# Minibinder design review: thymidylate kinase

The target is thymidylate kinase from Pseudomonadota.

Target sequence: MKGKFVSFEGGDGAGKSTQISLLSRSLTDIGISPVLTREPGGTRLSEEIRQWILHEPDAIDPVTEVLLIFAARAQHTVEVIVPALEDGRWVLCDRFTDASYAYQGGGRGLPFEVIESLEAVATRGLRPDLTIFLDLSVEEGVRRSGGRGSSRDRFEAEELEFKHRVRSTYQEFARKNPERIKSVDASESIEEVHAQVKSLMHHCLGVSID

Starting binder sequence: SIEELYEEYLKKLNKKNAKFLKLLYEAQKVLIKNIKKNGGDDEESKKLIKAVKKLFIQALKSIDKREKKEKKQ

Here is the predicted structure of the unmutated complex.
């Protein structure tokens, strides 16, 4: 029996890692042991690519960025995600292909047909069974992210206008794919957002969590 | 060929950009290998391989253009 593939989407500061951690604990309590992973990441090559993207001081060309992201995704899909699902384990993933449409497409301006072609190559038709879009205003996301004291991340240095395009693209994708992409108001408390995530587990995937 | 372009630019670029090109080259190899693993010879696979190679060439030229700009400064 195949496991379920759940992706979490949203801008920086939306609470993806927190909600993944909370959901993981809830699933474990009912006997489901998920694999927690992220993109780009999860393999040696994918982590090297992540380091370049996060720490490159110069602006990376969008074509270069998208090629690296999808190579990381191809490796991650083959080595981590698919094997875990075939083993009957769930996968909770911090971003997946929807992030590329939002960031490389809407944000950076690459044509969606380029991203569609790379998606076909990298994922071999794999899609999340459920995508949870943690929707948060750009302004609130900046406030939550800007409070960090010690680290700088090139993704967090980007202009507000870029972040608005990213959010708008996520919202458009949720409207066009309502069966798979479910929006959650991430301005609510951590506990309320988690409760909505658990409700989605029940209604979308048939899994009852207290 | 992509291999010939890669080797040519690997010699021309500075150390930082050569390292970045190596990562980019590995990335395109992963993608092409993934296409070939799924069949490789049908028309759709050939189109995807061509698209990946085109994107690699665009990215390589972007690295070269950026390095030339840096040298003028």
């Amino acid at each position: 029996m195949k496991g379920k593939f759940v992706s979490f989407e949203g801008g920086d500061g939306a609470g993806k890692s927190t909600q993944i951690s909370l959901l993981s604990r809830s699933l474990t309590d009912i006997g489901i042991s998920p694999v927690l992973t992220r993109e780009p990441g999860g393999t040696r090559l994918s982590e090297e690519i992540r380091q370049w993207i996060l720490h490159e001081p110069d602006a990376i060309d969008p074509v270069t960025e998208v090629l690296l992201i999808f190579a990381a995704r191809a490796q991650h899909t083959v080595e981590v995600i698919v094997p875990a699902l075939e083993d009957g384990r769930w996968v909770l993933c911090d971003r997946f292909t929807d992030a590329s449409y939002a960031y490389q497409g809407g944000g950076r301006g690459l044509p969606f047909e380029v991203i569609e072609s790379l998606e076909a190559v990298a994922t071999r038709g794999l899609r999340p069974d459920l995508t949870i879009f943690l929707d948060l205003s750009v302004e609130e996301g900046v406030r939550r992210s800007g409070g960090r004291g010690s680290s700088r991340d090139r993704f967090e240095a980007e202009e507000l206008e870029f972040k608005h395009r990213v959010r708008s693209t996520y919202q458009e994708f949720a409207r066009k794919n309502p069966e798979r992409i479910k929006s959650v108001d991430a301005s609510e408390s951590i506990e309320e957002v988690h409760a909505q995530v658990k409700s989605l587990m029940h209604h979308c995937l048939g899994v009852s969590i207290d | 060929s992509i291999e010939e372009l890669y080797e040519e630019y690997l010699k021309k670029l500075n150390k930082k950009n050569a390292k970045f090109l190596k990562l980019l080259y590995e990335a395109q190899k992963v993608l092409i290998k993934n296409i070939k693993k799924n069949g490789g010879d049908d028309e759709e696979s050939k189109k995807l391989i061509k698209a990946v190679k085109k994107l690699f060439i665009q990215a390589l030229k972007s690295i070269d253009k950026r390095e030339k700009k840096e040298k003028k400064q």

All structures and binding outcomes here are computed from modelled interfaces, not measured.

## 1. K37E

Binder K37, on helix 2, places its positive charge near target R124. Per the model, K37E probably leaves affinity about the same. The glutamate forms a salt bridge with R124, but water may screen this pairing too well for it to matter. The starting design remains the reference.

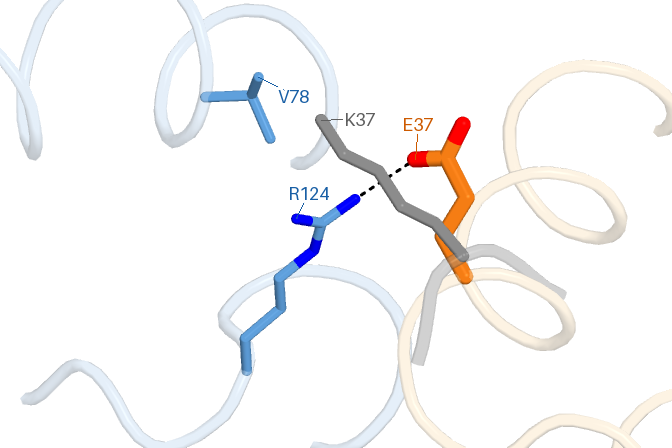
K37E beside target V78 and R124, with the old side chain in gray, the new one in orange and target residues in blue. These views use one predicted model apiece and draw its polar contacts as dashes; a bond that most other predictions lack is treated as absent in the text.

## 2. I35V

Binder I35, on helix 2, rests against target V121. With I35V in place, the binder is predicted to outperform the reference by a wide margin. Valine keeps the V121 contact, and binder N34 gains a hydrogen bond to the backbone of target A122. The shorter side chain may let the helix settle closer. This design becomes the reference.

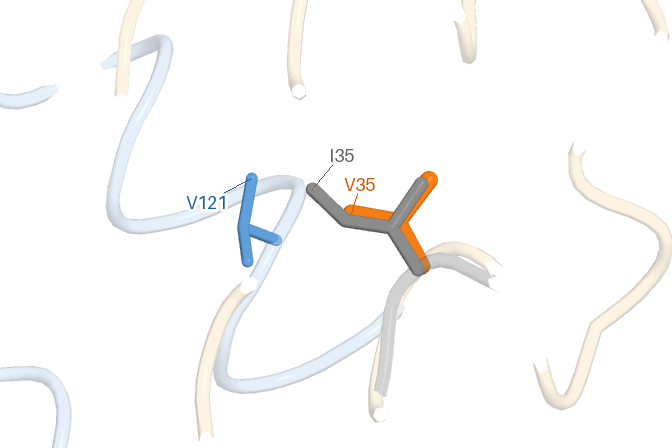
I35V with target V121.

## 3. N34A

Binder N34, on helix 2, hydrogen-bonds to the backbone of target V121 and A122. The prediction for N34A is weaker affinity. Alanine only grazes target V121 and R124, and its methyl group cannot hydrogen-bond, which likely explains the loss. N34 stays.

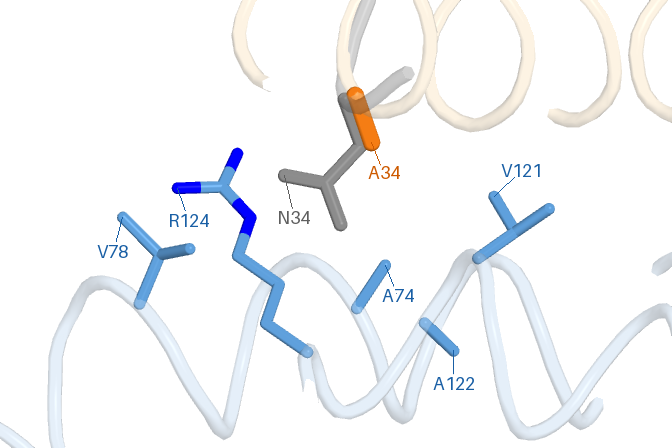
N34A among target V121, A122 and R124.

## 4. K16R

Binder K16, on helix 2, forms salt bridges with E56 and D58 in a target loop. Per the model, K16R probably does not alter affinity. Arginine pairs with the same acidic residues, suggesting that either positive side chain serves. The reference keeps K16.

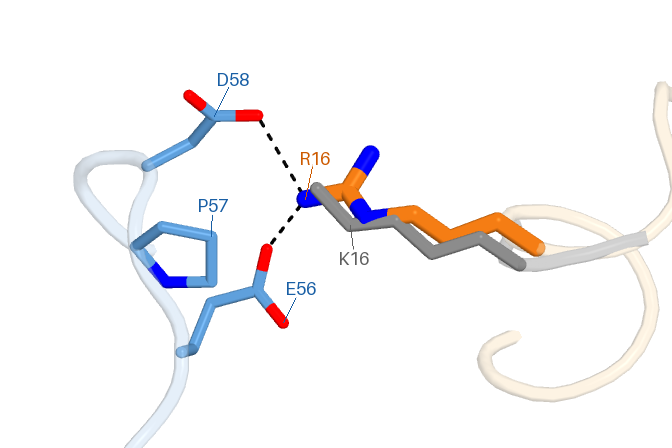
K16R with target E56, P57 and D58.

## 5. E70Q

Binder E70, on helix 3, lies near target D58, and both are negatively charged. With E70Q in place, the binder is expected to outperform the reference. Glutamine is similar in size but neutral, and makes little contact with D58 here, so the gain likely comes from relieving repulsion. E70Q is carried forward.

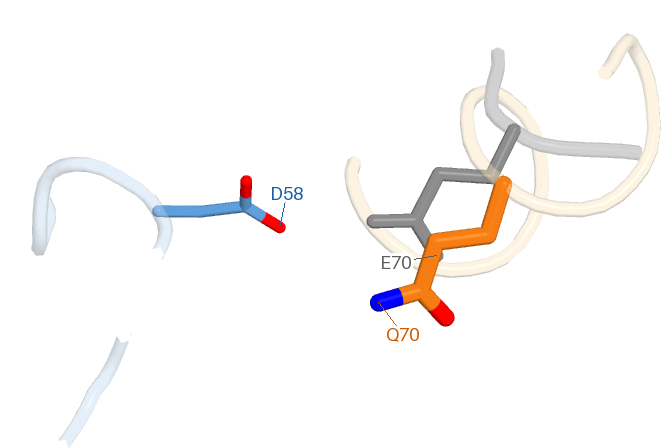
E70Q near target D58.

## 6. A27I

Binder A27, on helix 2, is in light contact with target L67, L68 and A71. For A27I, the forecast is a large drop in affinity. The model finds no reliable binding arrangement, so the new contacts are unknown. Although the surroundings are hydrophobic, there may be too little room for a branched side chain. A27 stays.

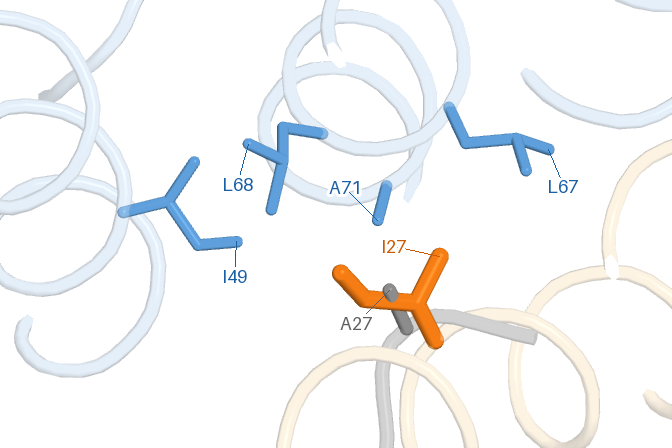
A27I among target I49, L67, L68 and A71.

## 7. N34F

This design puts an aromatic ring at binder N34, whose amide bonds to the backbone of target V121 and A122. Per the model, N34F probably lowers affinity sharply. The binder cannot be placed with confidence. Like alanine, phenylalanine lacks the hydrogen-bonding amide, and its bulk may also crowd the site. The reference is unchanged.

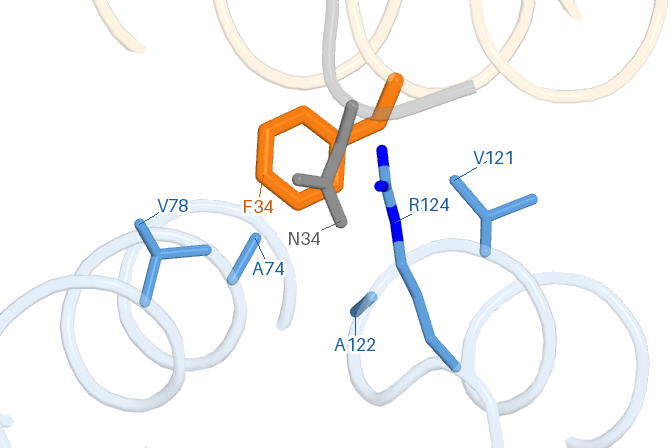
N34F among target V78, V121, A122 and R124.

## 8. L23K

Binder L23, on helix 2, nestles among target E48, I49, W52 and L68. With L23K in place, the binder is predicted to fall far behind the reference. Lysine retains only the W52 contact and makes no salt bridge with E48. Binder S62 gains a hydrogen bond to target D61, but binder F20 loses target L68 and binder E26 loses target L45. A charge in this largely hydrophobic pocket seems to loosen the surrounding fit. L23 stays.

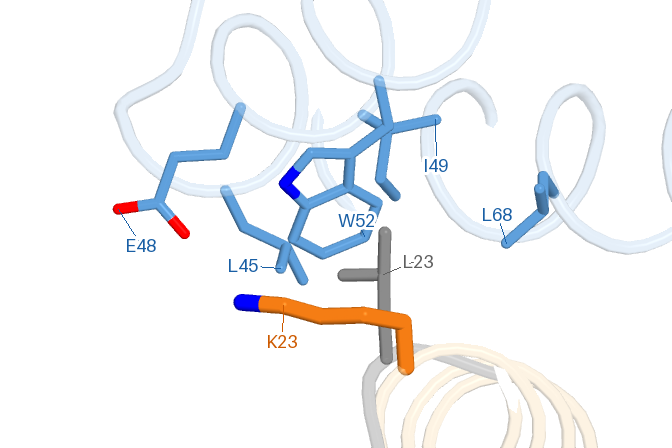
L23K with target E48, I49, W52 and L68.

## 9. V30P

Binder V30, within helix 2, leans on target L45. The prediction for V30P is much weaker affinity. Proline only brushes target L45, A71 and Q75. Binder L31 and N34 gain contacts with target A122 and R124, respectively, while binder E26 loses target L45 and binder L55 loses target L67. Proline has no backbone NH and likely distorts the helix. The mutation is dropped.

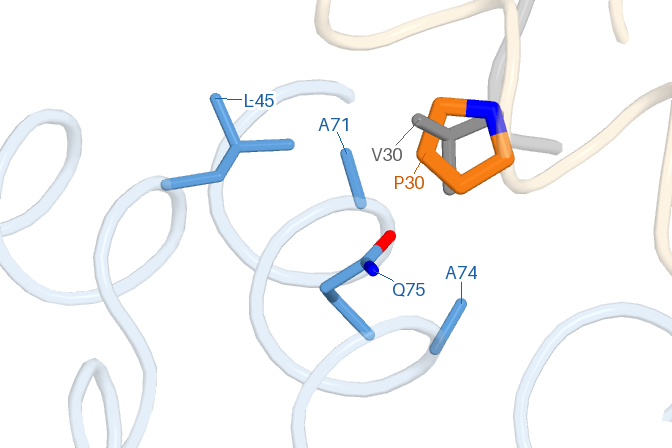
V30P with target L45, A71 and Q75.

## 10. K19E/L31Y/K37R

All three mutations are on binder helix 2. L31 sits against target F70, A71 and V121, while K19 skims target W52 and K37 skims target V78. Per the model, K19E/L31Y/K37R probably lowers affinity greatly. No dependable pose emerges. A larger, more polar tyrosine may not fit the hydrophobic site at 31, but its effect cannot be separated from the others. None is kept.

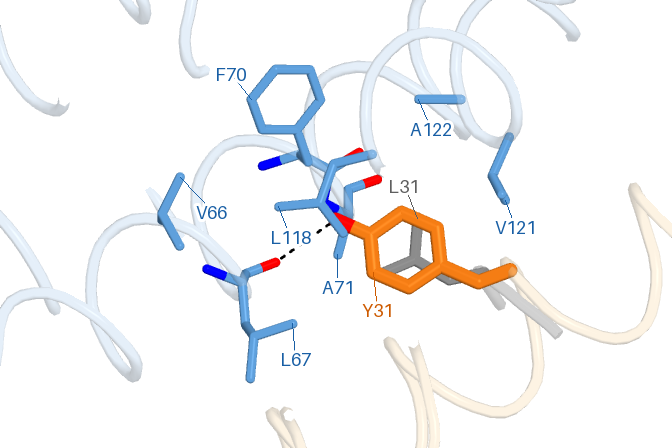
L31Y among target L67, F70, A71 and V121.

## 11. F20L

Binder F20, on helix 2, contacts target W52, T64 and L68. With F20L in place, the binder is predicted to beat the reference. Leucine keeps W52 and T64 but gives up L68. Meanwhile, binder L24 reaches target T64 and binder A59 reaches target V63, so removing the ring may let both helices fit more closely. This design becomes the reference.

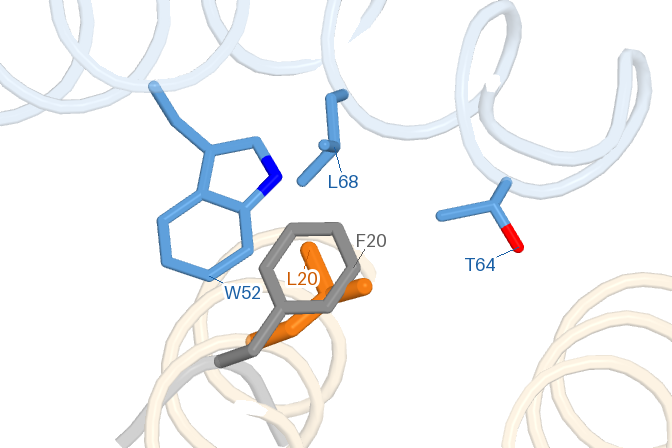
F20L with target W52, T64 and L68.

## 12. E26Q/A27G/A59K

On binder helix 2, E26 forms a salt bridge with target R44 and touches target L45, close to the like charge of target E48. Binder A27 now rests on target L68, and binder A59, on helix 3, meets target V63 and T64. The forecast for E26Q/A27G/A59K is a steep loss of affinity.

Q26 keeps L45 but loses the salt bridge, and G27 only grazes target A71. K59 pairs with target D61 and hydrogen-bonds to T64. Elsewhere, binder K16 and V30 gain contacts, but binder K19, L23 and L24 lose target W52, L68 and T64, respectively. The lost packing and R44 bridge may outweigh the additions, though no single mutation can be blamed. The reference stands.

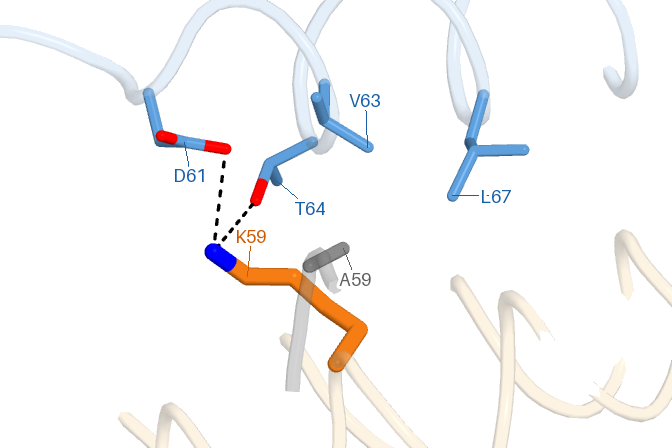
A59K with target D61, V63, T64 and L67.

## 13. K16R/A59G/S62G

Binder K16 pairs with target E56. On helix 3, binder A59 contacts target V63 and T64, and binder S62 lies against target D61. Per the model, K16R/A59G/S62G probably boosts affinity.

R16 keeps the E56 bridge and also lies against target W52. The backbone of G59 hydrogen-bonds to T64, while G62 has little contact with D61. Binder L20 gains target I60, and binder R66 gains target E56. Glycine usually costs helix stability, but here it may let helix 3 approach the target more closely. This design alone cannot apportion the credit, and all three mutations are carried forward.

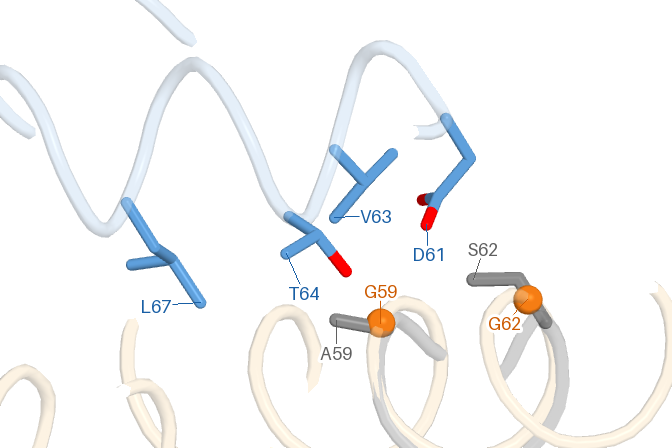
A59G and S62G with target D61, V63, T64 and L67.

## 14. K69R

Binder K69, on helix 3, has no consistent contact with the target. With K69R in place, the binder is expected to roughly match the reference. Arginine forms a salt bridge with target D58, and binder Q70 also settles against D58. As at position 37, an added ion pair brings no clear gain, perhaps because it is exposed to water. K69 stays.

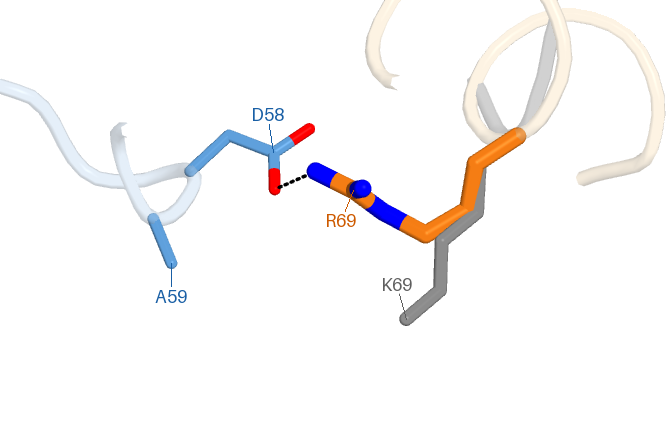
K69R near target D58 and A59.

## 15. D42T

Binder D42 lies in a loop and makes no lasting target contact. The prediction for D42T is essentially unchanged affinity. Threonine also stays clear of the target, which likely explains the indifference, although binder V52 picks up a contact with target V121. The mutation is not kept.

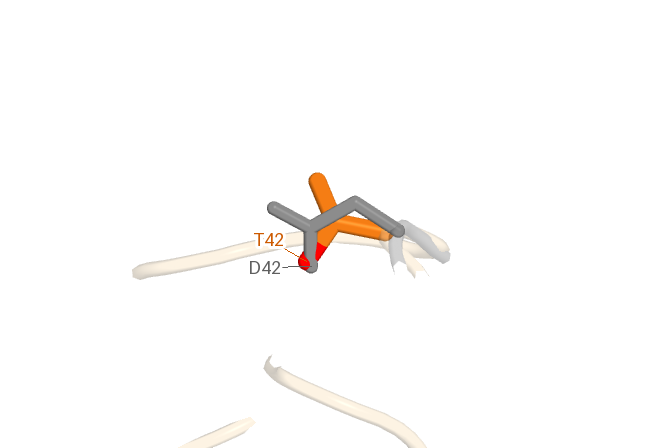
D42T, with no target residue close enough to be drawn.

## 16. R16K

Binder R16 lies against target W52 and forms a salt bridge with target E56. Per the model, R16K probably leaves affinity about where it is. Lysine keeps both interactions. Together with design 4, this suggests that the gain in design 13 comes from one or both glycines. The reference retains R16.

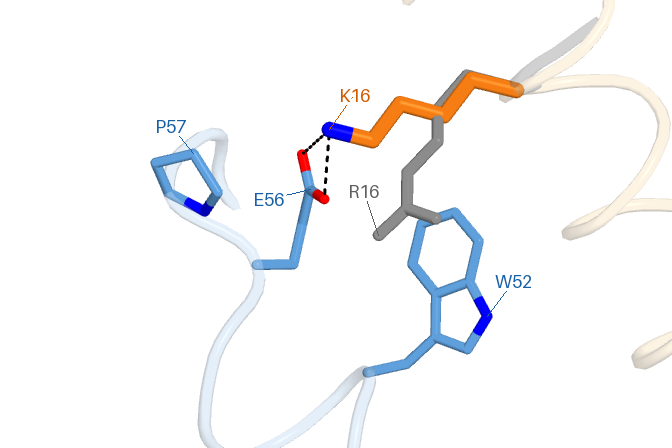
R16K with target W52, E56 and P57.

## Overall best design

Design 13 is the best overall, carrying K16R/F20L/I35V/A59G/S62G/E70Q. Its interface is modelled with confidence, and it is predicted to bind far better than the starting design.

Final binder sequence: SIEELYEEYLKKLNKRNAKLLKLLYEAQKVLIKNVKKNGGDDEESKKLIKAVKKLFIQGLKGIDKREKKQKKQ

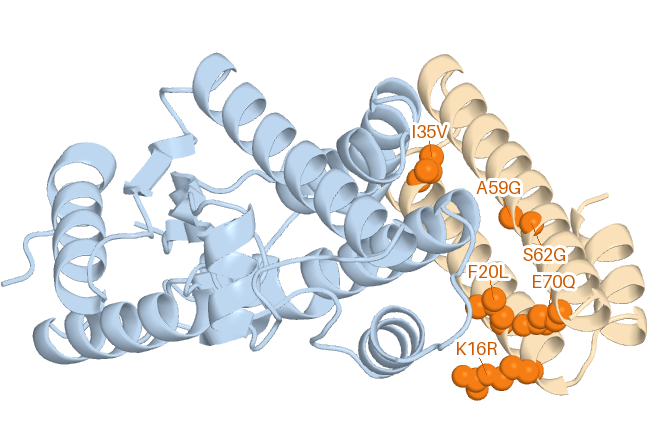
The final complex, with the target in pale blue, the binder in pale orange and side chains that differ from the start as orange spheres.

## What this target wants from a binder

The predictions favor compact hydrophobic side chains along binder helix 2. L20 and L23 cover the region around target W52, while L24, A27, V30 and L31 follow the target helix from T64 to Q75. Binder V35, with L48 and L55 on helix 3, covers the patch around target L118 and V121. Leucine is preferred to phenylalanine at binder position 20, valine to isoleucine at 35, and alanine to isoleucine at 27.

Among the binder's polar residues, the predictions favor asparagine at 34 for the backbone of target V121 and A122, and neutral glutamine at 70, which hydrogen-bonds to target D58 in the final model. Lysine and arginine serve equally at 16. Binder E26 and R66 pair with target R44 and E56, respectively, though neither is tested alone. Glycines at binder positions 59 and 62 are favored near target D61 and T64, but are only tested together.

The binder changes to avoid, according to the model, are added bulk at 27, loss of the amide at 34, lysine at 23 and proline at 30. Tyrosine at 31 is suspect but not isolated. Extra salt bridges from 37 or 69 offer no clear predicted benefit, so the predictions favor refining the close fit over adding charge pairs.